Editing a helical minibinder against an EthD domain-containing protein

The target, an EthD domain-containing protein from leotiomyceta (possibly one domain of the full protein): MATERQLVCLTILSYRRAEISEQSYRDYMLNTHAPLVGKLLEKYGVLQWTMSHNTSMTRPMTDALHDEQFIYTADYHSVVQFVLPDIECFAKMQEDPFYVDNIKPDHERFADTEKSKFMVGYYTKLMEDGQFLWPVAG

The starting design, a minibinder of 73 residues: SALLYALTEAAEEATGRDIESNPAFRERFDAIAELDEAIDEAFKSGDIDLEEYLQLLVELNQLQFDFVEEYKQ

Here is the predicted structure of the unmutated complex.
């Protein structure tokens, strides 16, 4: 039976805690939080995990793109994305005792979780390593 | 700490060795765990602020990684 793989992408839009610098925020997320979480993401079948940090160094790059269709910018400090075969993979991970006891509390060390937003969408890869992937695999 | 335990278990899986039973490893493991606790206490008591706390945890993670890597060799 042919099963079409319908990947989803969980996106988390976040702000750093006011008490910390943008450097400490990014450094902690990449060098302490990520190693804490990574093996659990493997265990639950996460296919891709990426972080994009909006910093004082990248804001001029954003500002350089303004035109009549790119009028407003977002002010999140980071965008984190997970690509999954099924959103239930992530939901099951959230029930894991290691997640509950270690990962969830770690979010409070660096993120202003009251301001965080999230969404789930369908994931389609159209470009990889400079190569256009059309027609869509399917 | 949870990270130090996770790194140690990953190293034992990768090498097939019983690293935890080495007394020298054990002594340093305990010292690093005490350092982690001391950093947490300094933050909870107000001796260091959140910025300093996170910077120290990043450094501690590097120390934990380097320590466990030494025993994978």
């Amino acid at each position: 039976m042919a099963t079409e793989r319908q990947l989803v992408c969980l996106t988390i839009l976040s702000y750093r805690r006011a008490e910390i610098s943008e450097q400490s925020y990014r450094d902690y997320m990449l060098n302490t939080h990520a190693p804490l979480v990574g093996k659990l993401l493997e265990k639950y079948g996460v296919l891709q995990w990426t972080m994009s940090h909006n910093t004082s160094m990248t804001r001029p790059m954003t500002d350089a793109l303004h035109d009549e269709q790119f009028i407003y910018t977002a002010d999140y400090h980071s965008v984190v994305q997970f690509v999954l075969p099924d959103i239930e993979c992530f939901a099951k991970m959230q029930e894991d005792p290691f997640y509950v006891d270690n990962i969830k509390p770690d979010h409070e060390r660096f993120a202003d979780t009251e301001k965080s937003k999230f969404m789930v969408g369908y994931y389609t890869k159209l470009m990889e390593d400079g190569q256009f992937l059309w027609p869509v695999a399917g | 700490s949870a990270l130090l335990y996770a790194l140690t278990e990953a190293a034992e899986e990768a090498t097939g060795r019983d690293i935890e039973s080495n007394p020298a490893f054990r002594e340093r493991f305990d010292a690093i765990a005490e350092l982690d606790e001391a950093i947490d206490e300094a933050f909870k008591s107000g001796d260091i602020d959140l910025e300093e706390y996170l910077q120290l945890l990043v450094e501690l993670n590097q120390l934990q990684f380097d320590f466990v890597e030494e025993y994978k060799q």

The site was mostly helical, taking in target residues S24, D27, Y28, N31, T32, P35, L36, K39, F98, N102, R109 and F110, with R17, E19, I20 and S21 in loops along one edge. The binder laid helix 3 across it, from the target's loop past Y28 to T32, while the start of binder helix 1 reached the target's P35, L36, F98 and N102. All structures and binding outcomes here were computed, and none was measured. Each trial was compared with the working design, the best one up to that point.

Trial 1 made two edits in binder helix 3, E51L/L57F. E51 had hydrogen bonded to target S21 and S24, including the S21 backbone, and L57 had rested against target Y28 and R109. The pair was predicted to weaken binding greatly, and no reliable bound arrangement emerged. Leucine cannot supply the glutamate's hydrogen bonds, and phenylalanine may have been too bulky beside Y28, but either edit could have been responsible.

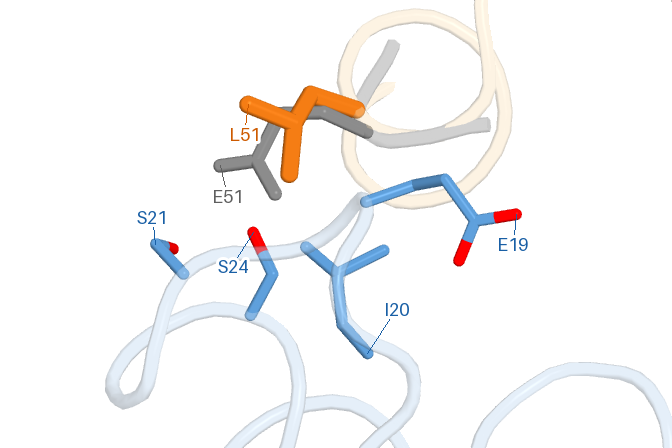
E51L laid onto the earlier design's pose near target E19, I20, S21 and S24, with the old side chain gray, the new one orange and target residues blue. In every panel, a dashed line is a polar contact in that particular model; some don't hold up in repeat predictions, and the text doesn't count them.

Trial 2 tested V58R, replacing a helix 3 valine that sat against target D27 and Y28. Predicted binding fell sharply, and the binder could not be placed with confidence. Although arginine might in principle pair with D27, the result suggested that this spot suits a compact nonpolar group better than a long charged one.

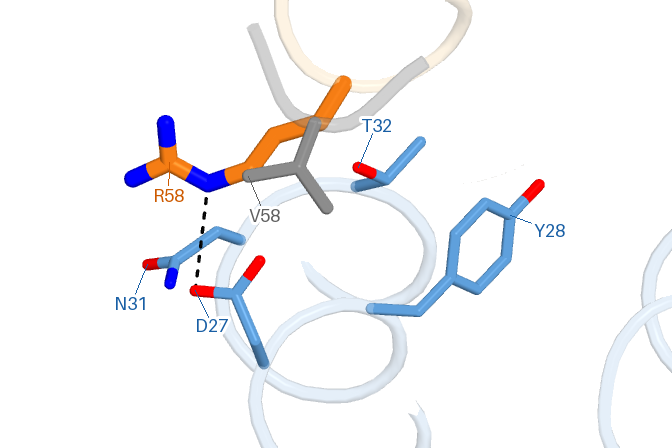
V58R with target D27, Y28, N31 and T32.

Trial 3 was L54M. In helix 3, L54 was nestled among target I20, Y28, R109 and F110, the most hydrophobic part of its footprint. The edit was predicted to weaken binding. Methionine reached the same residues, so the contacts alone did not explain the loss. Perhaps the branched leucine filled the space more snugly, with less flexibility to give up on binding.

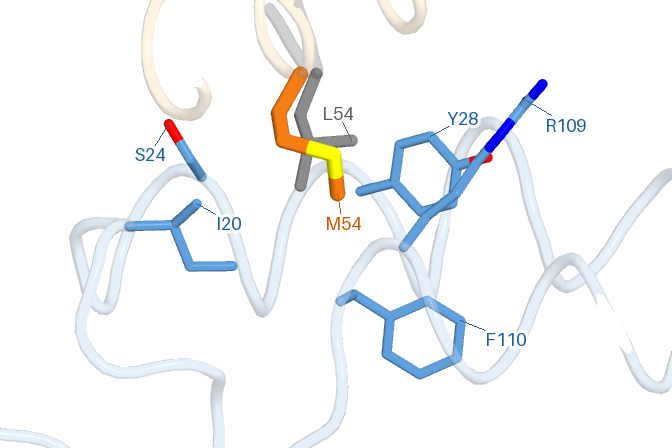
L54M among target I20, S24, Y28, R109 and F110.

Trial 4 combined A2Q/N61F. A2, in helix 1, had touched target F98 and N102, while N61, in helix 3, had hydrogen bonded to the backbone of target N31 and leaned on T32. Together the edits were predicted to weaken binding severely, leaving no dependable model of the complex. Both enlarged a side chain facing the target, and phenylalanine also gave up a hydrogen bond, so crowding or lost polar contact could have been the cause.

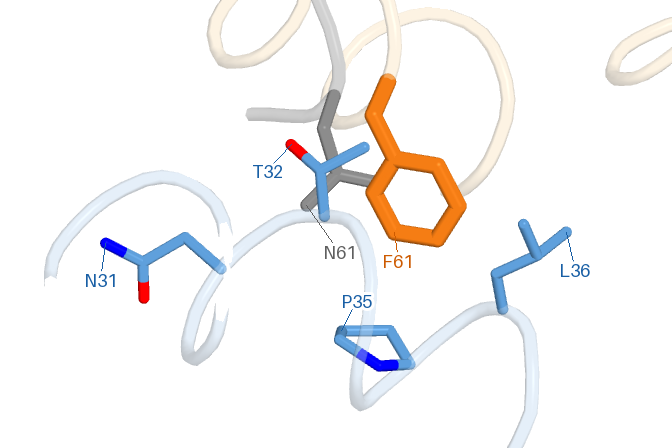
N61F with target N31, T32, P35 and L36.

Trial 5, L3F/L54F, exchanged two leucines for aromatic rings. L3 in helix 1 had lain against target P35 and L36, and L54 against target I20, Y28, R109 and F110. Binding was predicted to be much weaker, and the binder's position became uncertain. Both sites stayed hydrophobic, which pointed to size or shape as the problem, without showing which site objected more.

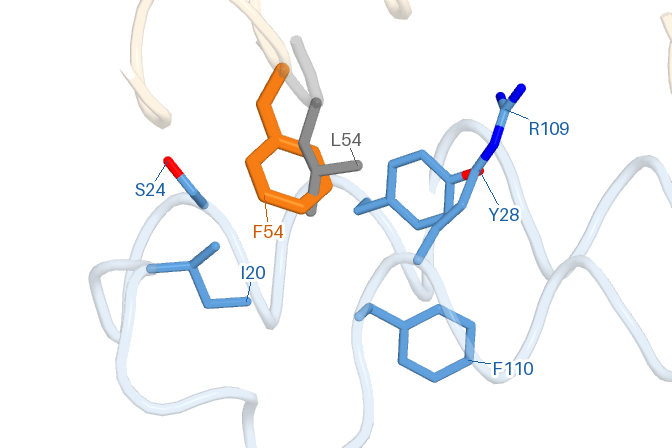
L54F among target I20, S24, Y28, R109 and F110.

In trial 6 the edits were L50K/L54Q. L50 of helix 3 had covered target loop residues R17, E19 and I20, a turn away from L54 in its hollow by target Y28 and F110. A large weakening of binding was predicted, with no trustworthy placement. Making both leucines polar probably removed much of the nonpolar surface that met I20 and its neighbours, and the lysine may also have been repelled by target R17.

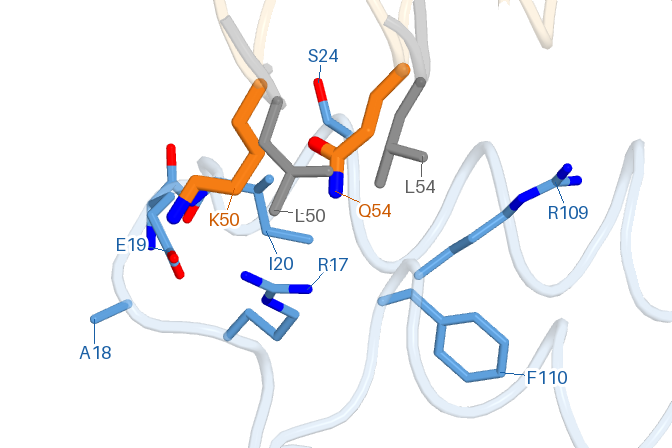
L50K/L54Q laid onto the earlier design's pose, with target R17, E19, I20, S24, R109 and F110.

Trial 7 introduced two acids, L50E/N61D, where L50 had met target R17, E19 and I20 and N61 had met target T32 and the N31 backbone. This was predicted to weaken binding heavily, and no convincing complex formed. Glutamate would bring its charge near target E19, and aspartate, unlike asparagine, cannot donate a hydrogen bond to a backbone carbonyl. The trial did not separate these possibilities.

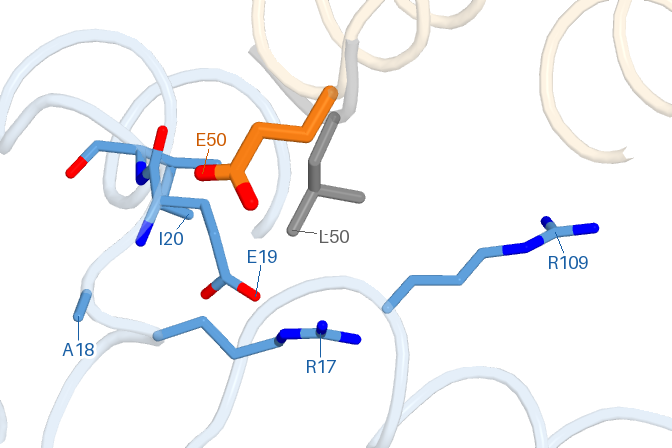
L50E laid onto the earlier design's pose beside target R17, A18, E19, I20 and R109.

Trial 8 was L7Y/Q62F, in helix 1 and helix 3 respectively. Neither old residue had been in steady contact with the target. The pair was predicted to strengthen binding and was carried into the working design. Y7 now lay against target P35, and F62 against target N31. The rings probably added buried surface at the rim without disturbing existing contacts, though neither could be credited alone.

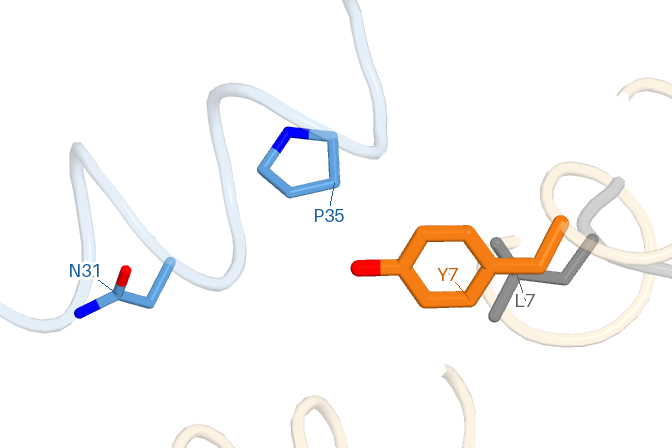
L7Y with target N31 and P35.

Trial 9 tried N61S, at the asparagine that bonded to the target's N31 backbone and touched T32. Predicted binding strengthened, and the serine was kept. S61 stayed against T32 and now hydrogen bonded to it. A small, neutral hydroxyl seemed to fit this close approach well, a reading consistent with the earlier results for pairs containing bulky F61 or charged D61.

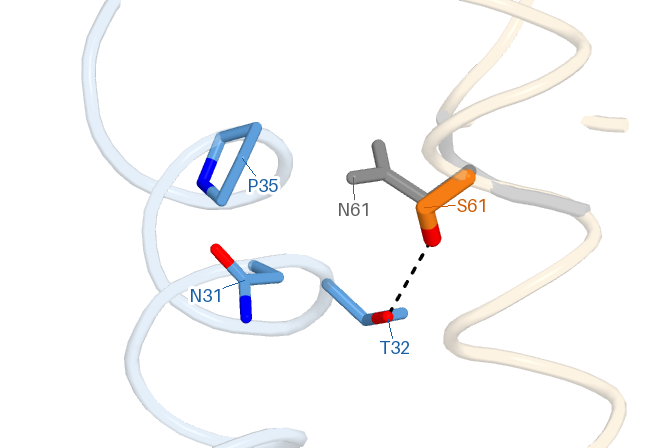
N61S with target N31, T32 and P35.

Trial 10 made the edit E51N, shortening and neutralizing the glutamate that hydrogen bonded to target S21 and S24. It was predicted to weaken binding. N51 kept those bonds and also touched target I20, but binder Y53 and L57 both stopped resting on target R109. The shorter side chain may have held its bonds at the price of nudging helix 3, and a neutral amide is generally a weaker acceptor than a carboxylate.

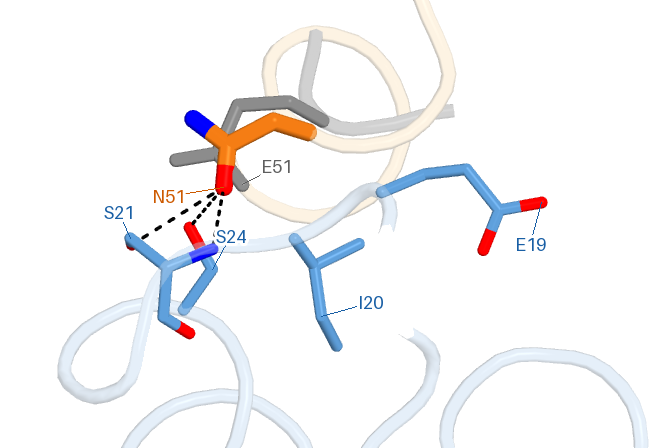
E51N with target E19, I20, S21 and S24.

Trial 11 paired I19F/Q64T, the first in a binder loop and the second in helix 3. Neither position had a steady contact with the target. Binding was predicted to strengthen, and both edits joined the working design. The new residues did not reach the target either. Elsewhere, binder F65 settled on target P35, while binder Y7 left P35 and binder A2 left target F98. A change in how the binder's helices sat together was plausible, but the contacts gave no clear explanation of the gain.

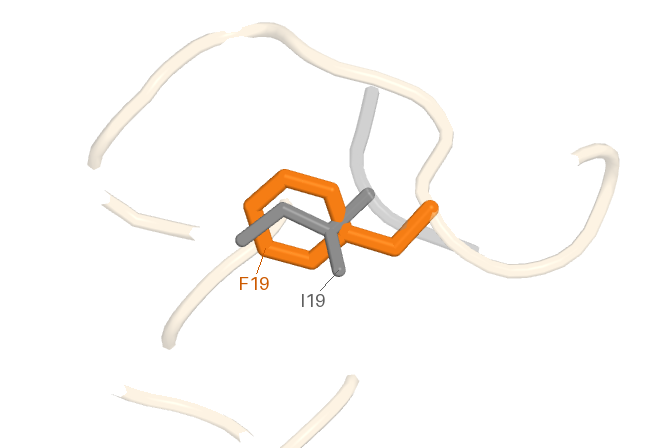
I19F, with no target residue near enough to be drawn.

Trial 12 was L3Q, at the helix 1 leucine lying on target P35 and L36. The edit was predicted to weaken binding greatly. Q3 gave up both contacts and hydrogen bonded to the backbone of target T32, while binder Y7 replaced binder F65 on P35. The new bond apparently could not repay the loss of nonpolar cover over P35 and L36.

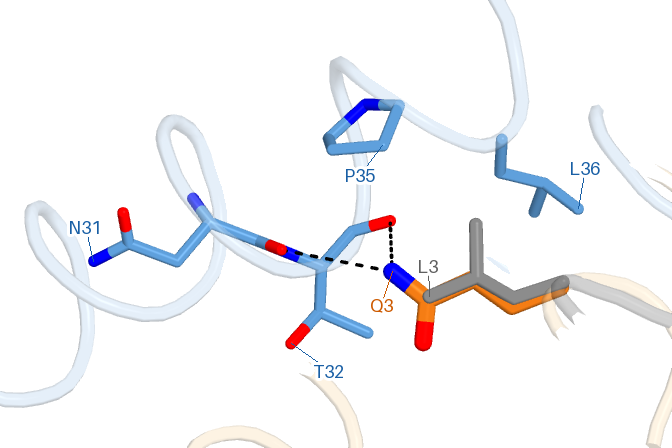
L3Q with target N31, T32, P35 and L36.

Trial 13 joined L3A/E51M, changing both the leucine on target P35 and L36 and the glutamate bonded to target S21 and S24. The prediction was for far weaker binding, with no settled position for the binder. Alanine was probably too short to cover the hydrophobic patch, and methionine is a poor partner for serine hydroxyls. Their separate costs remained unknown.

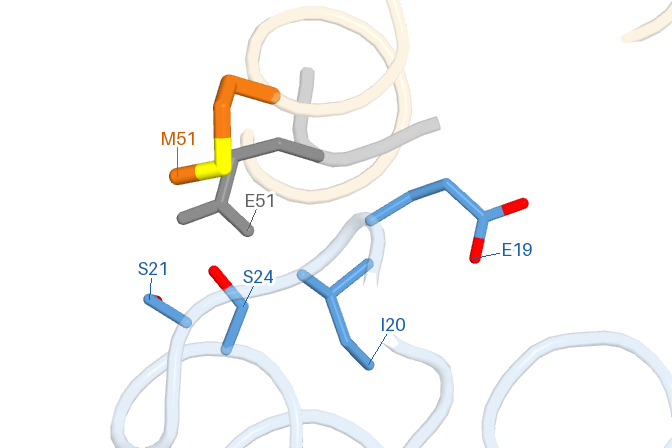
E51M laid onto the earlier design's pose near target E19, I20, S21 and S24.

Trial 14 tested L3F alone, again replacing the leucine that met target P35 and L36. Predicted binding weakened. F3 kept both contacts, but binder Y53 no longer lay on target R109, and binder F65 left P35. A hydrogen bond from S61 to the target's N31 backbone, present in the working design by then, also disappeared. The ring had suitable chemistry, but its bulk may have levered helix 3 out of position.

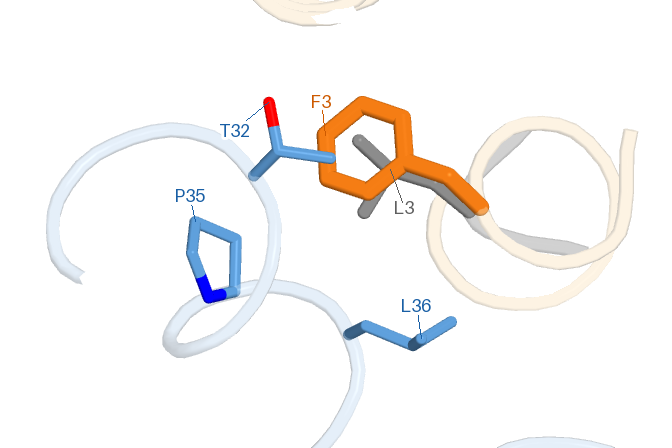
L3F with target T32, P35 and L36.

Trial 15 made the edits E13R/L50D. E13 in helix 1 had no steady target contact, whereas L50 covered target R17, E19 and I20. The pair was predicted to weaken binding by a wide margin. Neither new residue held a contact, and the binder shifted on the target, pulling binder L3, A10 and Y53 off target L36, K39 and R109 respectively. Losing the leucine's hold on the loop seemed the likelier cause, as every variant with a charge at position 50 had fared poorly, though each carried a second edit.

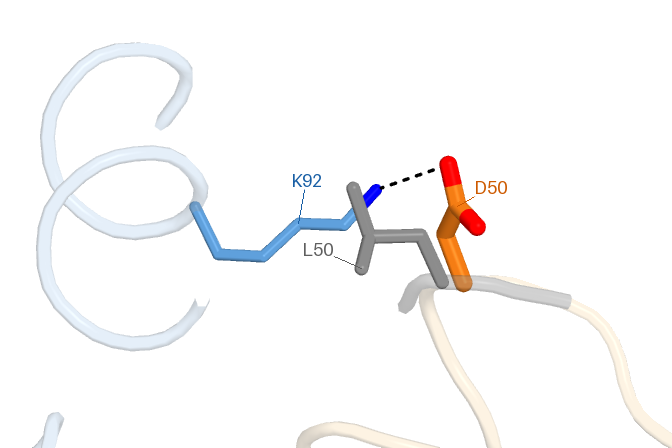
L50D, with the old binder laid onto the new pose and target K92 drawn.

Trial 16 was A2G/L54Q. A2 by now touched only target N102, and L54 still sat among target I20, Y28, R109 and F110. Much weaker binding was predicted, and the complex could not be modelled reliably. Glycine may have loosened the start of helix 1, and glutamine would put a polar amide in a largely nonpolar hollow. As in trial 6, the effect of L54Q was not isolated.

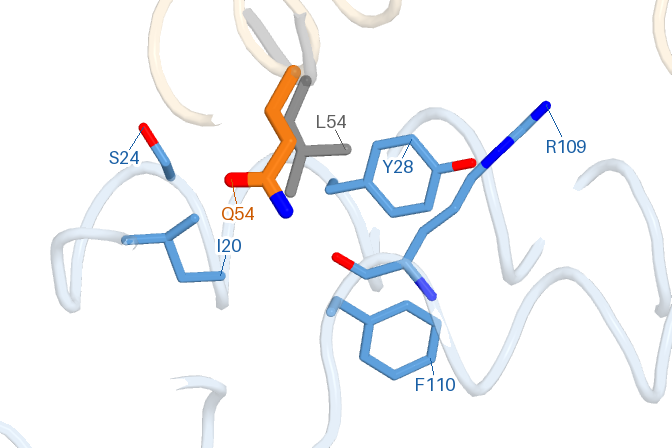
L54Q laid onto the earlier design's pose among target I20, S24, Y28, R109 and F110.

Trial 17, F65Y, added a hydroxyl to the helix 3 ring resting on target P35. Predicted binding was essentially unchanged, and the working design kept F65. Y65 stayed on P35 and hydrogen bonded to the backbone of target N31, while binder S61 lost its own bond to that backbone. One bond appeared simply to have been traded for another.

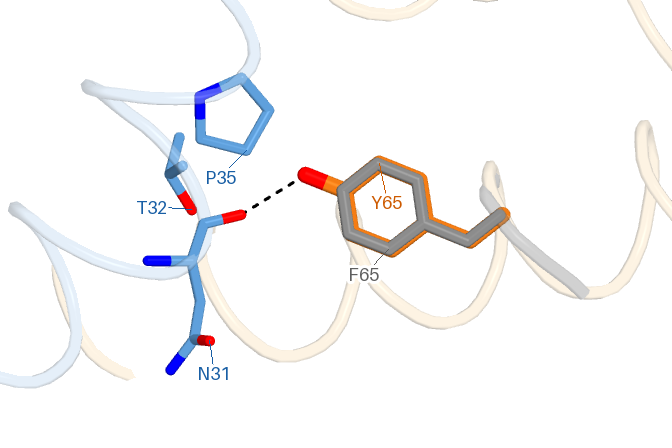
F65Y with target N31, T32 and P35.

Trial 18 tested L54E, at the leucine enclosed by target I20, Y28, R109 and F110. It was predicted to weaken binding drastically, and no credible bound arrangement remained. Any attraction to R109 was probably outweighed by the cost of burying a charge. Even methionine had fallen short here, suggesting that both leucine's shape and its hydrophobicity mattered.

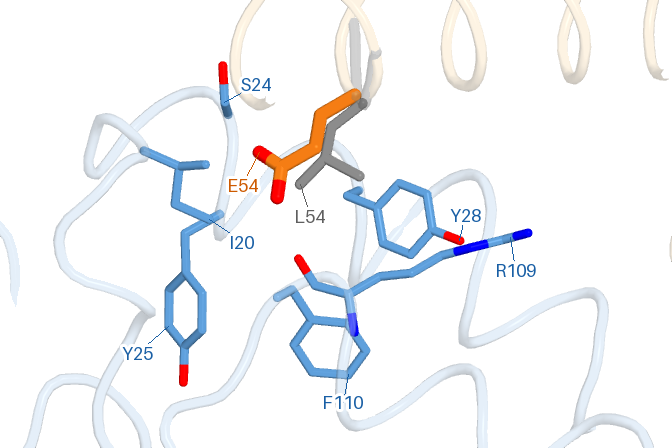
L54E laid onto the earlier design's pose among target I20, S24, Y25, Y28, R109 and F110.

The best design overall came from trial 11 and carried L7Y/I19F/N61S/Q62F/Q64T. It was predicted to bind far more strongly than the starting design, with a confidently modelled interface.

Its sequence: SALLYAYTEAAEEATGRDFESNPAFRERFDAIAELDEAIDEAFKSGDIDLEEYLQLLVELSFLTFDFVEEYKQ

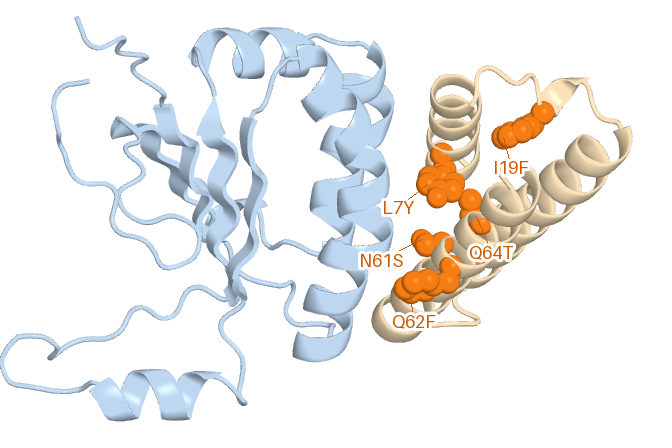
The whole final complex, with the target pale blue, the binder pale orange and the side chains that differ from the start as orange spheres.

Taken together, the predictions favored a binder anchored by leucines: L54 among target I20, Y28, R109 and F110, L3 on target P35 and L36, and, on the evidence of paired edits only, L50 on the target loop. Compact V58 suited target D27 and Y28. Polar groups were favored where they had partners, with E51 at target S21 and S24 and a small serine at position 61 by target N31 and T32. Binder Y53 and L57 against target R109, Q55 at target S24, and A2, A6 and A10 along target N102, F98 and K39 completed the interface, though none was tested alone.

At the rim the predictions accepted aromatic rings, with F62 on target N31 and either phenylalanine or tyrosine at position 65 on target P35. They disfavored polar, charged or bulkier replacements for the anchoring leucines, arginine at position 58, and giving up the glutamate at position 51. Apart from N61S, the predicted gains came from editing positions that had not been touching the target, with the hydrophobic centre left intact.